Mutating a minibinder against a bacterial pyrophosphatase

The surface covered by this binder combines helices and loops, with exposed hydrophobic side chains lying among polar and charged ones. It belongs to the inorganic pyrophosphatase of Chlamydia trachomatis serovar L2. The structures and binding effects described here were all computed, and none was measured.

Target sequence: MSKTPLSIAHPWHGPVLTRDDYESLCCYIEITPADSVKFELDKETGILKVDRPQKFSNFCPCLYGLLPKTYCGDLSGEYSGQQSNRENIKGDGDPLDICVLTEKNITQGNILLQARPIGGIRILDSEEADDKIIAVLEDDLVYGNIEDISECPGTVLDMIQHYFLTYKATPESLIQAKPAKIEIVGLYGKKEAQKVIRLAHEDYCNLFM

Starting 71-residue minibinder: SNNENGASLEELREMLANERKAQKYFTKKYEKALKDPKATEYFKRILKPLLDNIAQLIRFLEELIAEREAQ

Predicted complex (target, then binder):
């Protein structure tokens, strides 16, 4: 009969995304609130690498990373465009991003965890879809009973939105390069988030399978 | 002055205005959280570092704007 692999070598390609029709998700965490450096997964090697050191404005208010077996491609871009009433929106060519809420002081990235999606943020970054899924750590003592983003404390959502509006505003970008044009189109709930994740998984399968 | 490789003076001023609004907003939330016995310690501890980062960005923007206005 079928066999389960003994190990998963690549955090993007190896882990199973969901076993319960997107009620809970395997999430790979790249950055924690304790990190002063922006880390990102190297897509070729599957090893976490330094993307850039940050000099200020480096506080991420949540666990931040990616959903395994997702890709923001044509389906993701087209859907984002439809929901934003915009034409020619492309996916950004990266795995779908995930923000995980927890009251626990998790200070180590390069980890897997299980989280339940509660909604997301529709973001356009220079006319590319750059959604951030919002989820709660499974069995979290503070956030674990939240079922939808409408139940989430507003200040928590405001901190996350502020982070994504400002995290690219570094001394280098403001002095020497053009700043990114980031627009938050809106927030959406659990059912919409699950659809966005499904489309990003389909984009992944179309590209790699 | 016109900086072709970076944010314009107009863009810097808009960013500064937005960060000052954010600072005012999150300062009120922080002060309310300090007084609210139902607020979680996690919530208070996250808001303080956030405000520190906002203050640093504001100071940087003020300095950069002042430098460009003096040219």
């Amino acid at each position: 009969m079928s066999k389960t692999p003994l190990s998963i070598a690549h955090p993007w390609h190896g882990p199973v995304l969901t076993r319960d029709d997107y009620e809970s998700l395997c999430c790979y965490i790249e950055i924690t609130p304790a990190d002063s450096v922006k880390f990102e997964l190297d897509k070729e090697t599957g090893i976490l690498k330094v993307d850039r050191p940050q000099k200020f404005s480096n506080f991420c208010p949540c666990l931040y990373g990616l959903l395994p077996k997702t890709y923001c491609g044509d389906l993701s871009g087209e859907y984002s465009g439809q929901q934003s009433n915009r034409e020619n929106i492309k996916g950004d060519g990266d795995p779908l991003d995930i923000c995980v809420l927890t009251e626990k002081n998790i200070t180590q990235g390069n980890i897997l965890l299980q989280a339940r999606p509660i909604g997301g943020i529709r973001i356009l970054d220079s006319e590319e879809a750059d959604d951030k899924i919002i989820a709660v750590l499974e069995d979290d003592l503070v956030y674990g009973n939240i079922e939808d983003i409408s139940e989430c404390p507003g200040t928590v959502l405001d901190m996350i939105q502020h982070y994504f509006l400002t995290y690219k505003a570094t001394p280098e970008s403001l002095i020497q390069a053009k700043p990114a044009k980031i627009e938050i189109v809106g927030l959406y709930g659990k059912k919409e988030a699950q659809k966005v994740i499904r489309l990003a998984h389909e984009d992944y399968c179309n590209l790699f399978m | 002055s016109n900086n072709e490789n970076g944010a314009s003076l107009e863009e810097l001023r808009e960013m500064l205005a937005n960060e000052r609004k954010a600072q005012k907003y999150f300062t009120k939330k922080y002060e309310k959280a300090l007084k609210d016995p139902k607020a979680t310690e996690y919530f208070k501890r996250i808001l303080k570092p956030l405000l520190d980062n906002i203050a640093q960005l504001i100071r940087f923007l003020e300095e950069l704007i002042a430098e460009r206005e003096a040219q």

A script chose the mutations, building each variant on the best design so far. Mutated positions are always the binder's.

The first variant was N5->I + A7->F + M15->I + Y25->K. In the binder's N-terminal loop, N5 had touched target Q176, and A7 had shared a backbone hydrogen bond with target L174. On helix 1, M15 had met that same leucine, and Y25 had hydrogen-bonded to target D158. With these mutations, predicted affinity slipped, and they were dropped. K25 formed a salt bridge with target D158, but both isoleucines made only glancing contact. F7 lay against target S173, L174, K178 and P179 without the backbone bond, so its bulk may have unseated the loop.

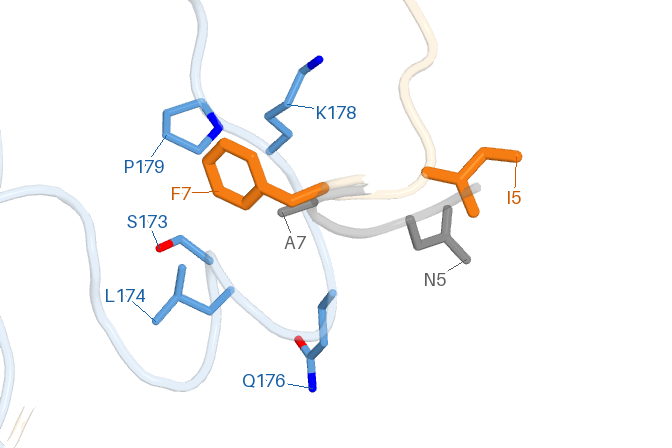
A7->F and N5->I near target L174, Q176 and P179, with old side chains gray, new ones orange and target residues blue. Throughout, dashed lines are the polar contacts of just the one model drawn; the text goes by what most predictions agree on, which may be fewer bonds.

Next came L12->G + F26->M + I46->F + N53->Q. F26 on helix 1 had covered target D158, M159 and H162, and I46 on helix 2 had rested on target F59, P61 and M159. L12 and N53 had only grazed the surface. The set rendered the binder far less potent in the predictions and was discarded. Q53 gained a hydrogen bond, but M26 lost target H162 and F46 lost target M159. Poorer packing and a helix-loosening glycine could both have contributed.

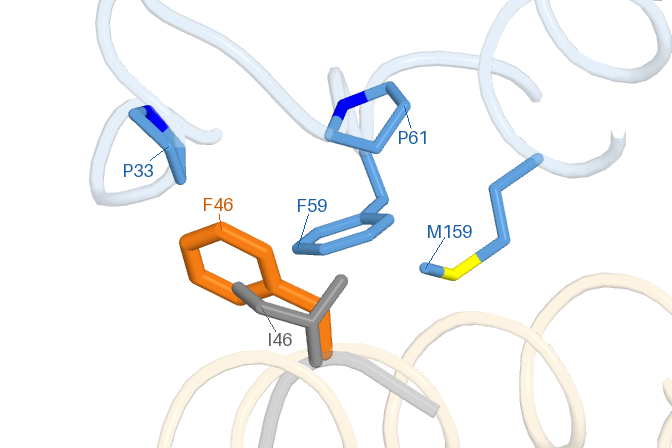
I46->F beside target P33, F59, P61 and M159.

G6->A + Y42->M + L50->T changed a lightly engaged loop glycine and two helix 2 residues. Y42 had touched target E103 and hydrogen-bonded to the target's P61 backbone, while L50 had sat on target M159. This variant was predicted to be a slightly better binder than the best design so far, and replaced it. M42 contacted target P33 and E103, and T50 stayed on target M159. The contacts offer no clear explanation for the gain.

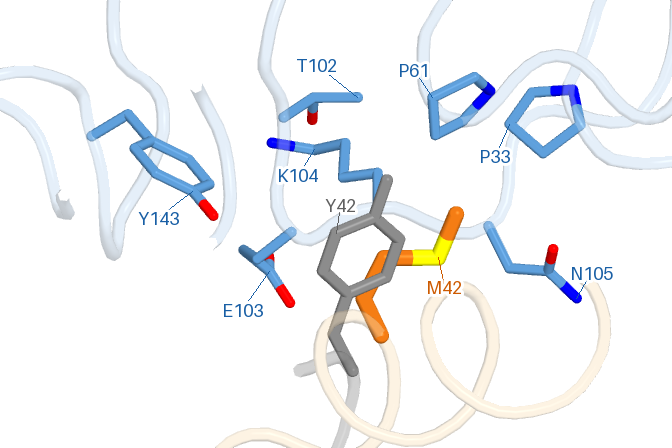
Y42->M among target P33, P61 and E103.

In A6->G + R45->W + I46->Q + L57->F, the old A6 and R45 had been marginal contacts, I46 had occupied the target's F59, P61 and M159 patch, and L57 on helix 2 had touched target T166. Against the best design so far, the computed result was worse, and the set was dropped. F57 reached target A169 and L174 as well, while W45 only brushed target F59. Q46 hydrogen-bonded to the target's P61 backbone, perhaps too little reward for placing an amide among hydrophobic groups.

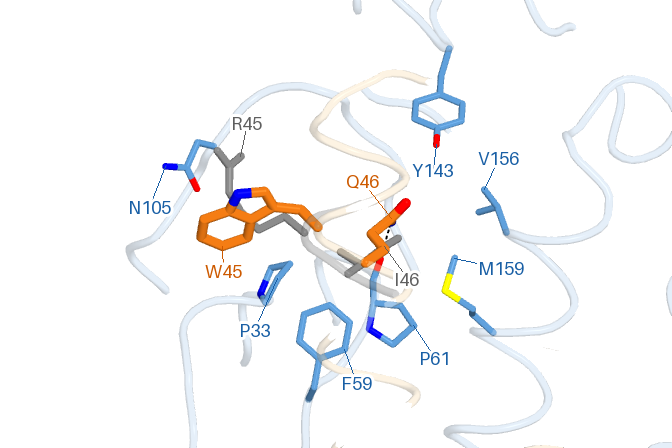
I46->Q and R45->W near target F59, P61, N105 and M159.

Before N5->D + E19->Y + M42->S, N5 had skimmed target A177 and K178, E19 on helix 1 had hydrogen-bonded to target H162, and M42 had met target P33 and E103. With these changes, modelled affinity was roughly preserved, and none was kept. D5 made a backbone bond to target K178, Y19 leaned on target H162 and T166, and S42 retained target E103. Gains and losses may have cancelled.

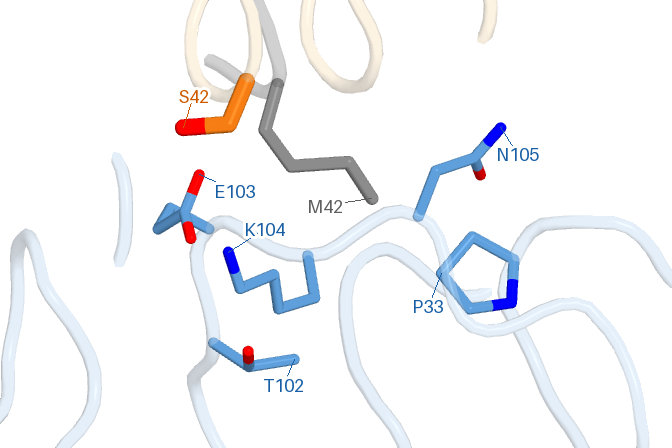
M42->S beside target P33, E103 and N105.

M15->V + I46->L + P49->K followed. M15 had touched target L174, while I46 and P49, a turn apart on helix 2, had shared target F59. The mutations made the binder more potent in the predictions and were carried forward. V15 lost steady contact, L46 added target P33 to the isoleucine's partners, and K49 hydrogen-bonded to that proline's backbone while staying on target F59. Leucine may fit this hydrophobic patch better, though its effect was not isolated.

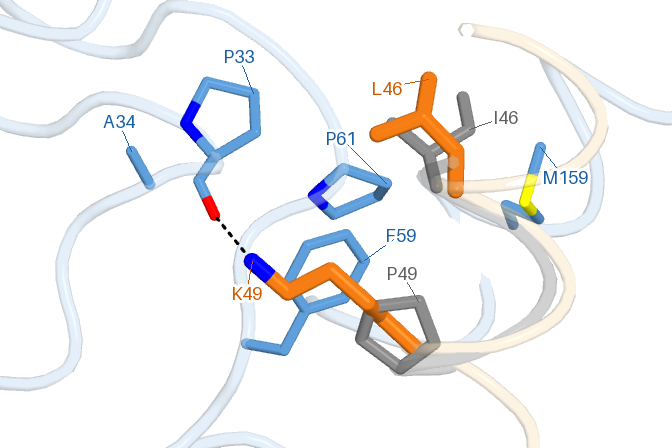
I46->L and P49->K with target P33, F59, P61 and M159.

N53->R altered a single helix 2 residue that had rested on target F59. The variant was a slightly better predicted binder than the best design so far and was adopted. R53 kept that contact, reached target Y163, and hydrogen-bonded to the backbone and side chain of target T166. Its length probably helped, letting it lie along aromatic rings while presenting a polar tip.

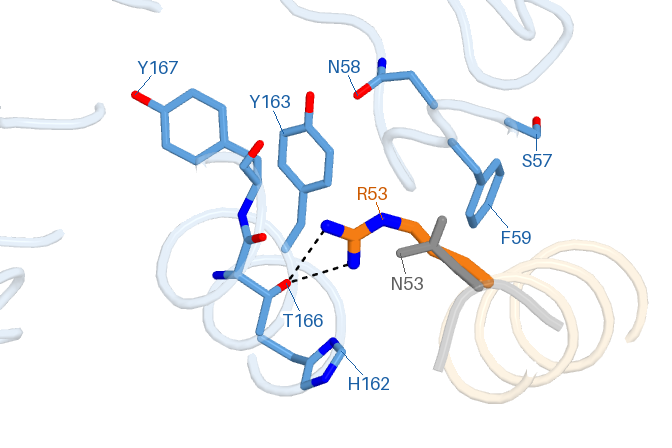
N53->R near target F59, Y163 and T166.

R53->K then exchanged that arginine, with its links to target F59, Y163 and T166, for another positive residue. The computed comparison came out about even, so arginine stayed. K53 lost those links and merely grazed target S57. The arginine's hydrogen bonds therefore seem dispensable. Length or positive charge might matter more, but the contacts do not settle it.

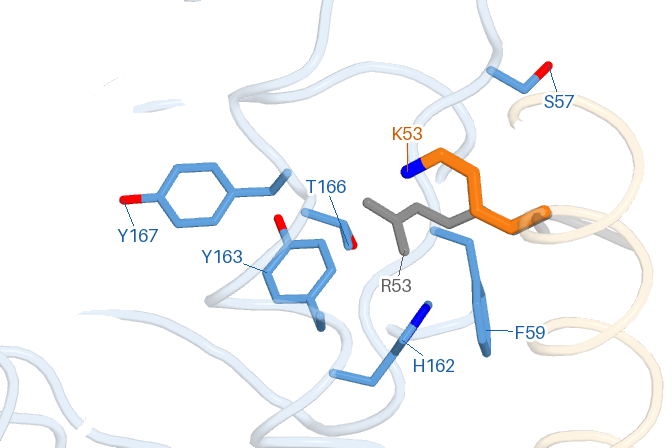
R53->K near target S57, F59, Y163 and T166.

The next variant was N5->L + Y25->N + M42->T + R45->L. N5 had bonded to the target's K178 backbone, Y25 had engaged target D158, M42 had touched target E103 and N105, and R45 had brushed the latter. Predicted affinity held about steady, and the set was not retained. L5, N25 and L45 made no lasting contact, but T42 hydrogen-bonded to target E103, and binder K29 formed a salt bridge with target D158. These polar contacts may have offset the losses.

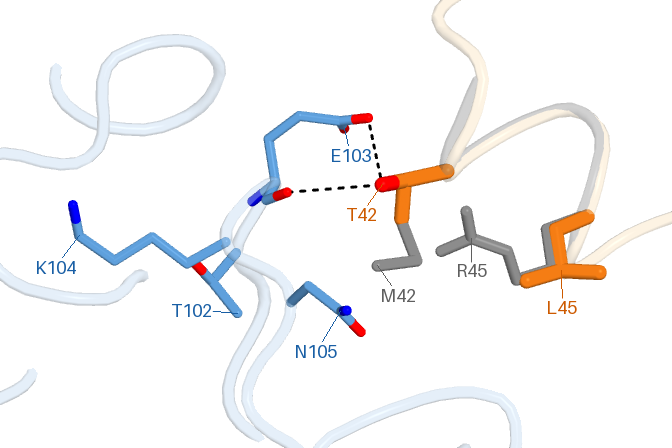
M42->T and R45->L beside target E103 and N105.

K49->F replaced the lysine that had lain on target F59 and bonded to the target's P33 backbone. It left the binder neither clearly more nor less potent in the predictions, and lysine remained. F49 kept the contact with target F59 but could not donate the hydrogen bond, suggesting that the bond mattered little or that ring packing made up for it.

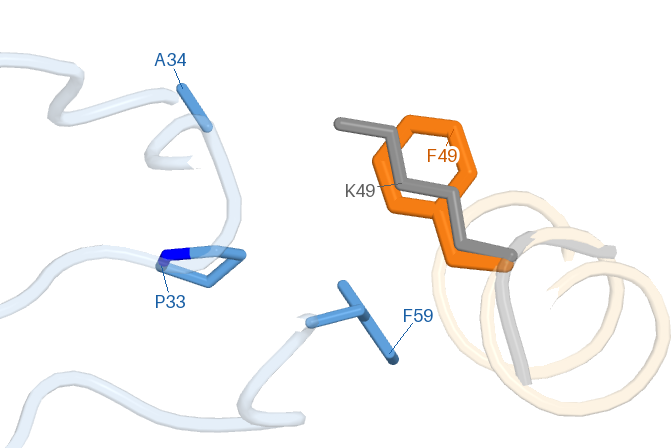
K49->F with target P33, A34 and F59.

K49->M + T50->V + R53->H changed the middle of helix 2, where K49 had engaged target P33 and F59, T50 target M159, and R53 target F59, Y163 and T166. This was predicted to be a slightly worse binder than the best design so far and was set aside. M49 and V50 both touched target F59, while H53 shifted to target S57 and N58. Since the lost hydrogen bonds had seemed expendable separately, the cost may reflect their joint loss, the removal of positive charge, or the valine.

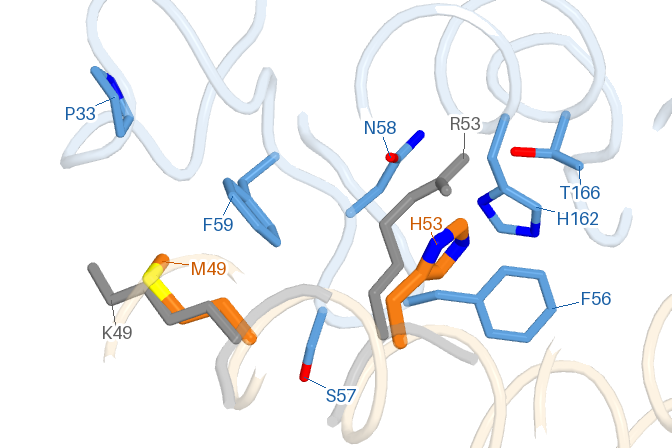
R53->H and K49->M near target P33, S57, F59 and T166.

In N5->G + V15->I + F60->W + L64->Y, the old N5 had contacted target A177 and K178, and V15 had lacked a steady partner. Late in helix 2, F60 had covered target P171 and L174, and L64 target I175. Compared with the best design so far, computed binding was better, and all four were kept. W60 added target F56 and I175, Y64 stayed on target I175, and I15 reached target L174 and P179. G5 preserved the backbone bond to target K178, and binder A7 gained one to target A177. Larger side chains and a flexible glycine plausibly closed the binder around this hydrophobic corner together.

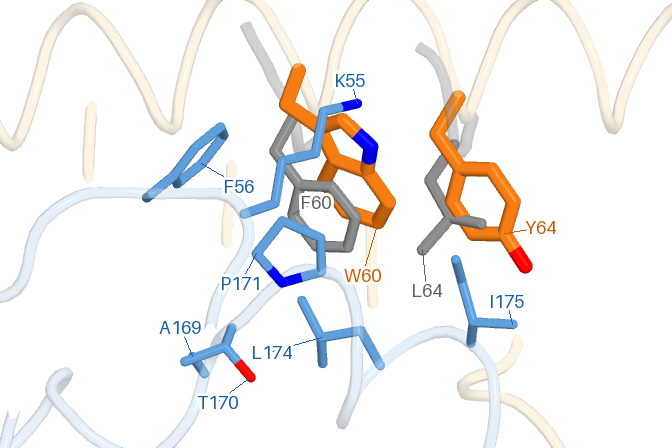
F60->W and L64->Y with target F56, P171, L174 and I175.

Then came A7->V + F43->S + L46->M + Q56->M. A7 had made backbone bonds to target L174 and A177. On helix 2, F43 had covered target T155, V156 and M159, L46 the patch around target F59, and Q56 target F56. With these mutations, expected affinity fell, and they were rejected. Both methionines kept their predecessors' partners, but V7 lost the backbone bonds and S43 left the phenylalanine's site uncovered. Either loss could explain the decline.

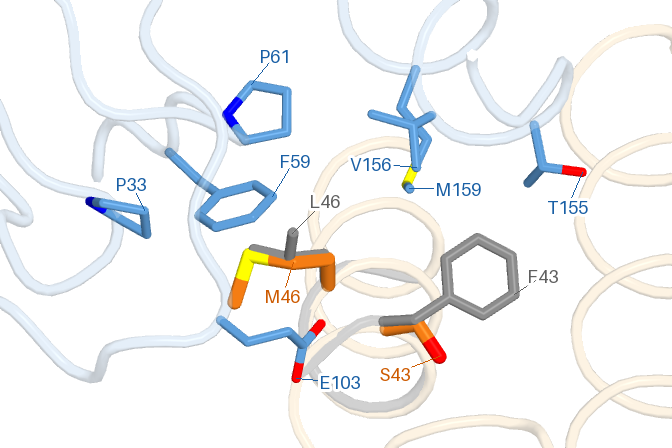
L46->M and F43->S near target F59, T155, V156 and M159.

Before A6->F + R45->S + K49->W + Q56->M, A6 had contacted target I175 and K178, R45 had skimmed target N105, K49 had engaged target P33 and F59, and Q56 had touched target F56. The set left predicted potency about the same and was not adopted. F6 lay on target I175 and Q176, S45 had no steady partner, and W49 and M56 stayed on the target's phenylalanines. Extra hydrophobic bulk apparently brought no net benefit.

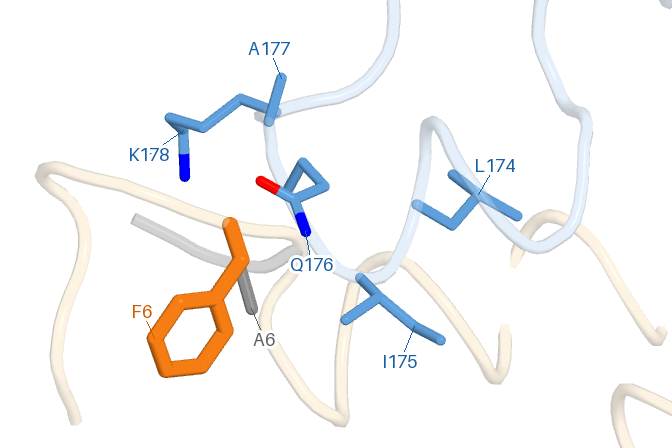
A6->F beside target I175, Q176 and K178.

The best design overall carried N5->G + G6->A + M15->I + Y42->M + I46->L + P49->K + L50->T + N53->R + F60->W + L64->Y. It was predicted to bind far better than the starting design, with a confidently modelled interface.

Final sequence: SNNEGAASLEELREILANERKAQKYFTKKYEKALKDPKATEMFKRLLKKTLDRIAQLIRWLEEYIAEREAQ

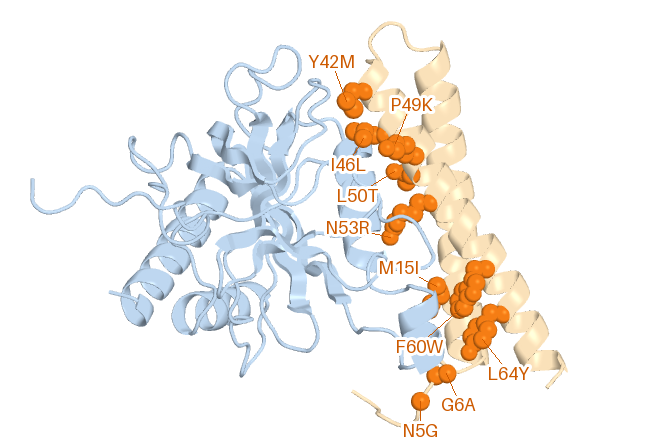
The final complex, with the target pale blue, the binder pale orange and side chains that differ from the start as orange spheres.

For this target, the predictions favor covering two hydrophobic areas. Around target F59, P61 and M159, they favor aromatic rings at binder positions 26 and 43 and leucine at 46. Around target F56, L174 and I175, they favor large aromatics at binder positions 60 and 64, isoleucine at 15, and small residues at 5 and 7 that let the loop pair with the target's backbone. These preferences are inferred from grouped mutations. Tested alone, a long, positive residue at binder position 53 gave a slight predicted benefit, while positions 42 and 49 tolerated varied chemistry across several variants. The predictions argue against combinations that enlarge binder residue 7, put glycine in helix 1, remove the rings at 26 or 43, or make 46 polar or aromatic.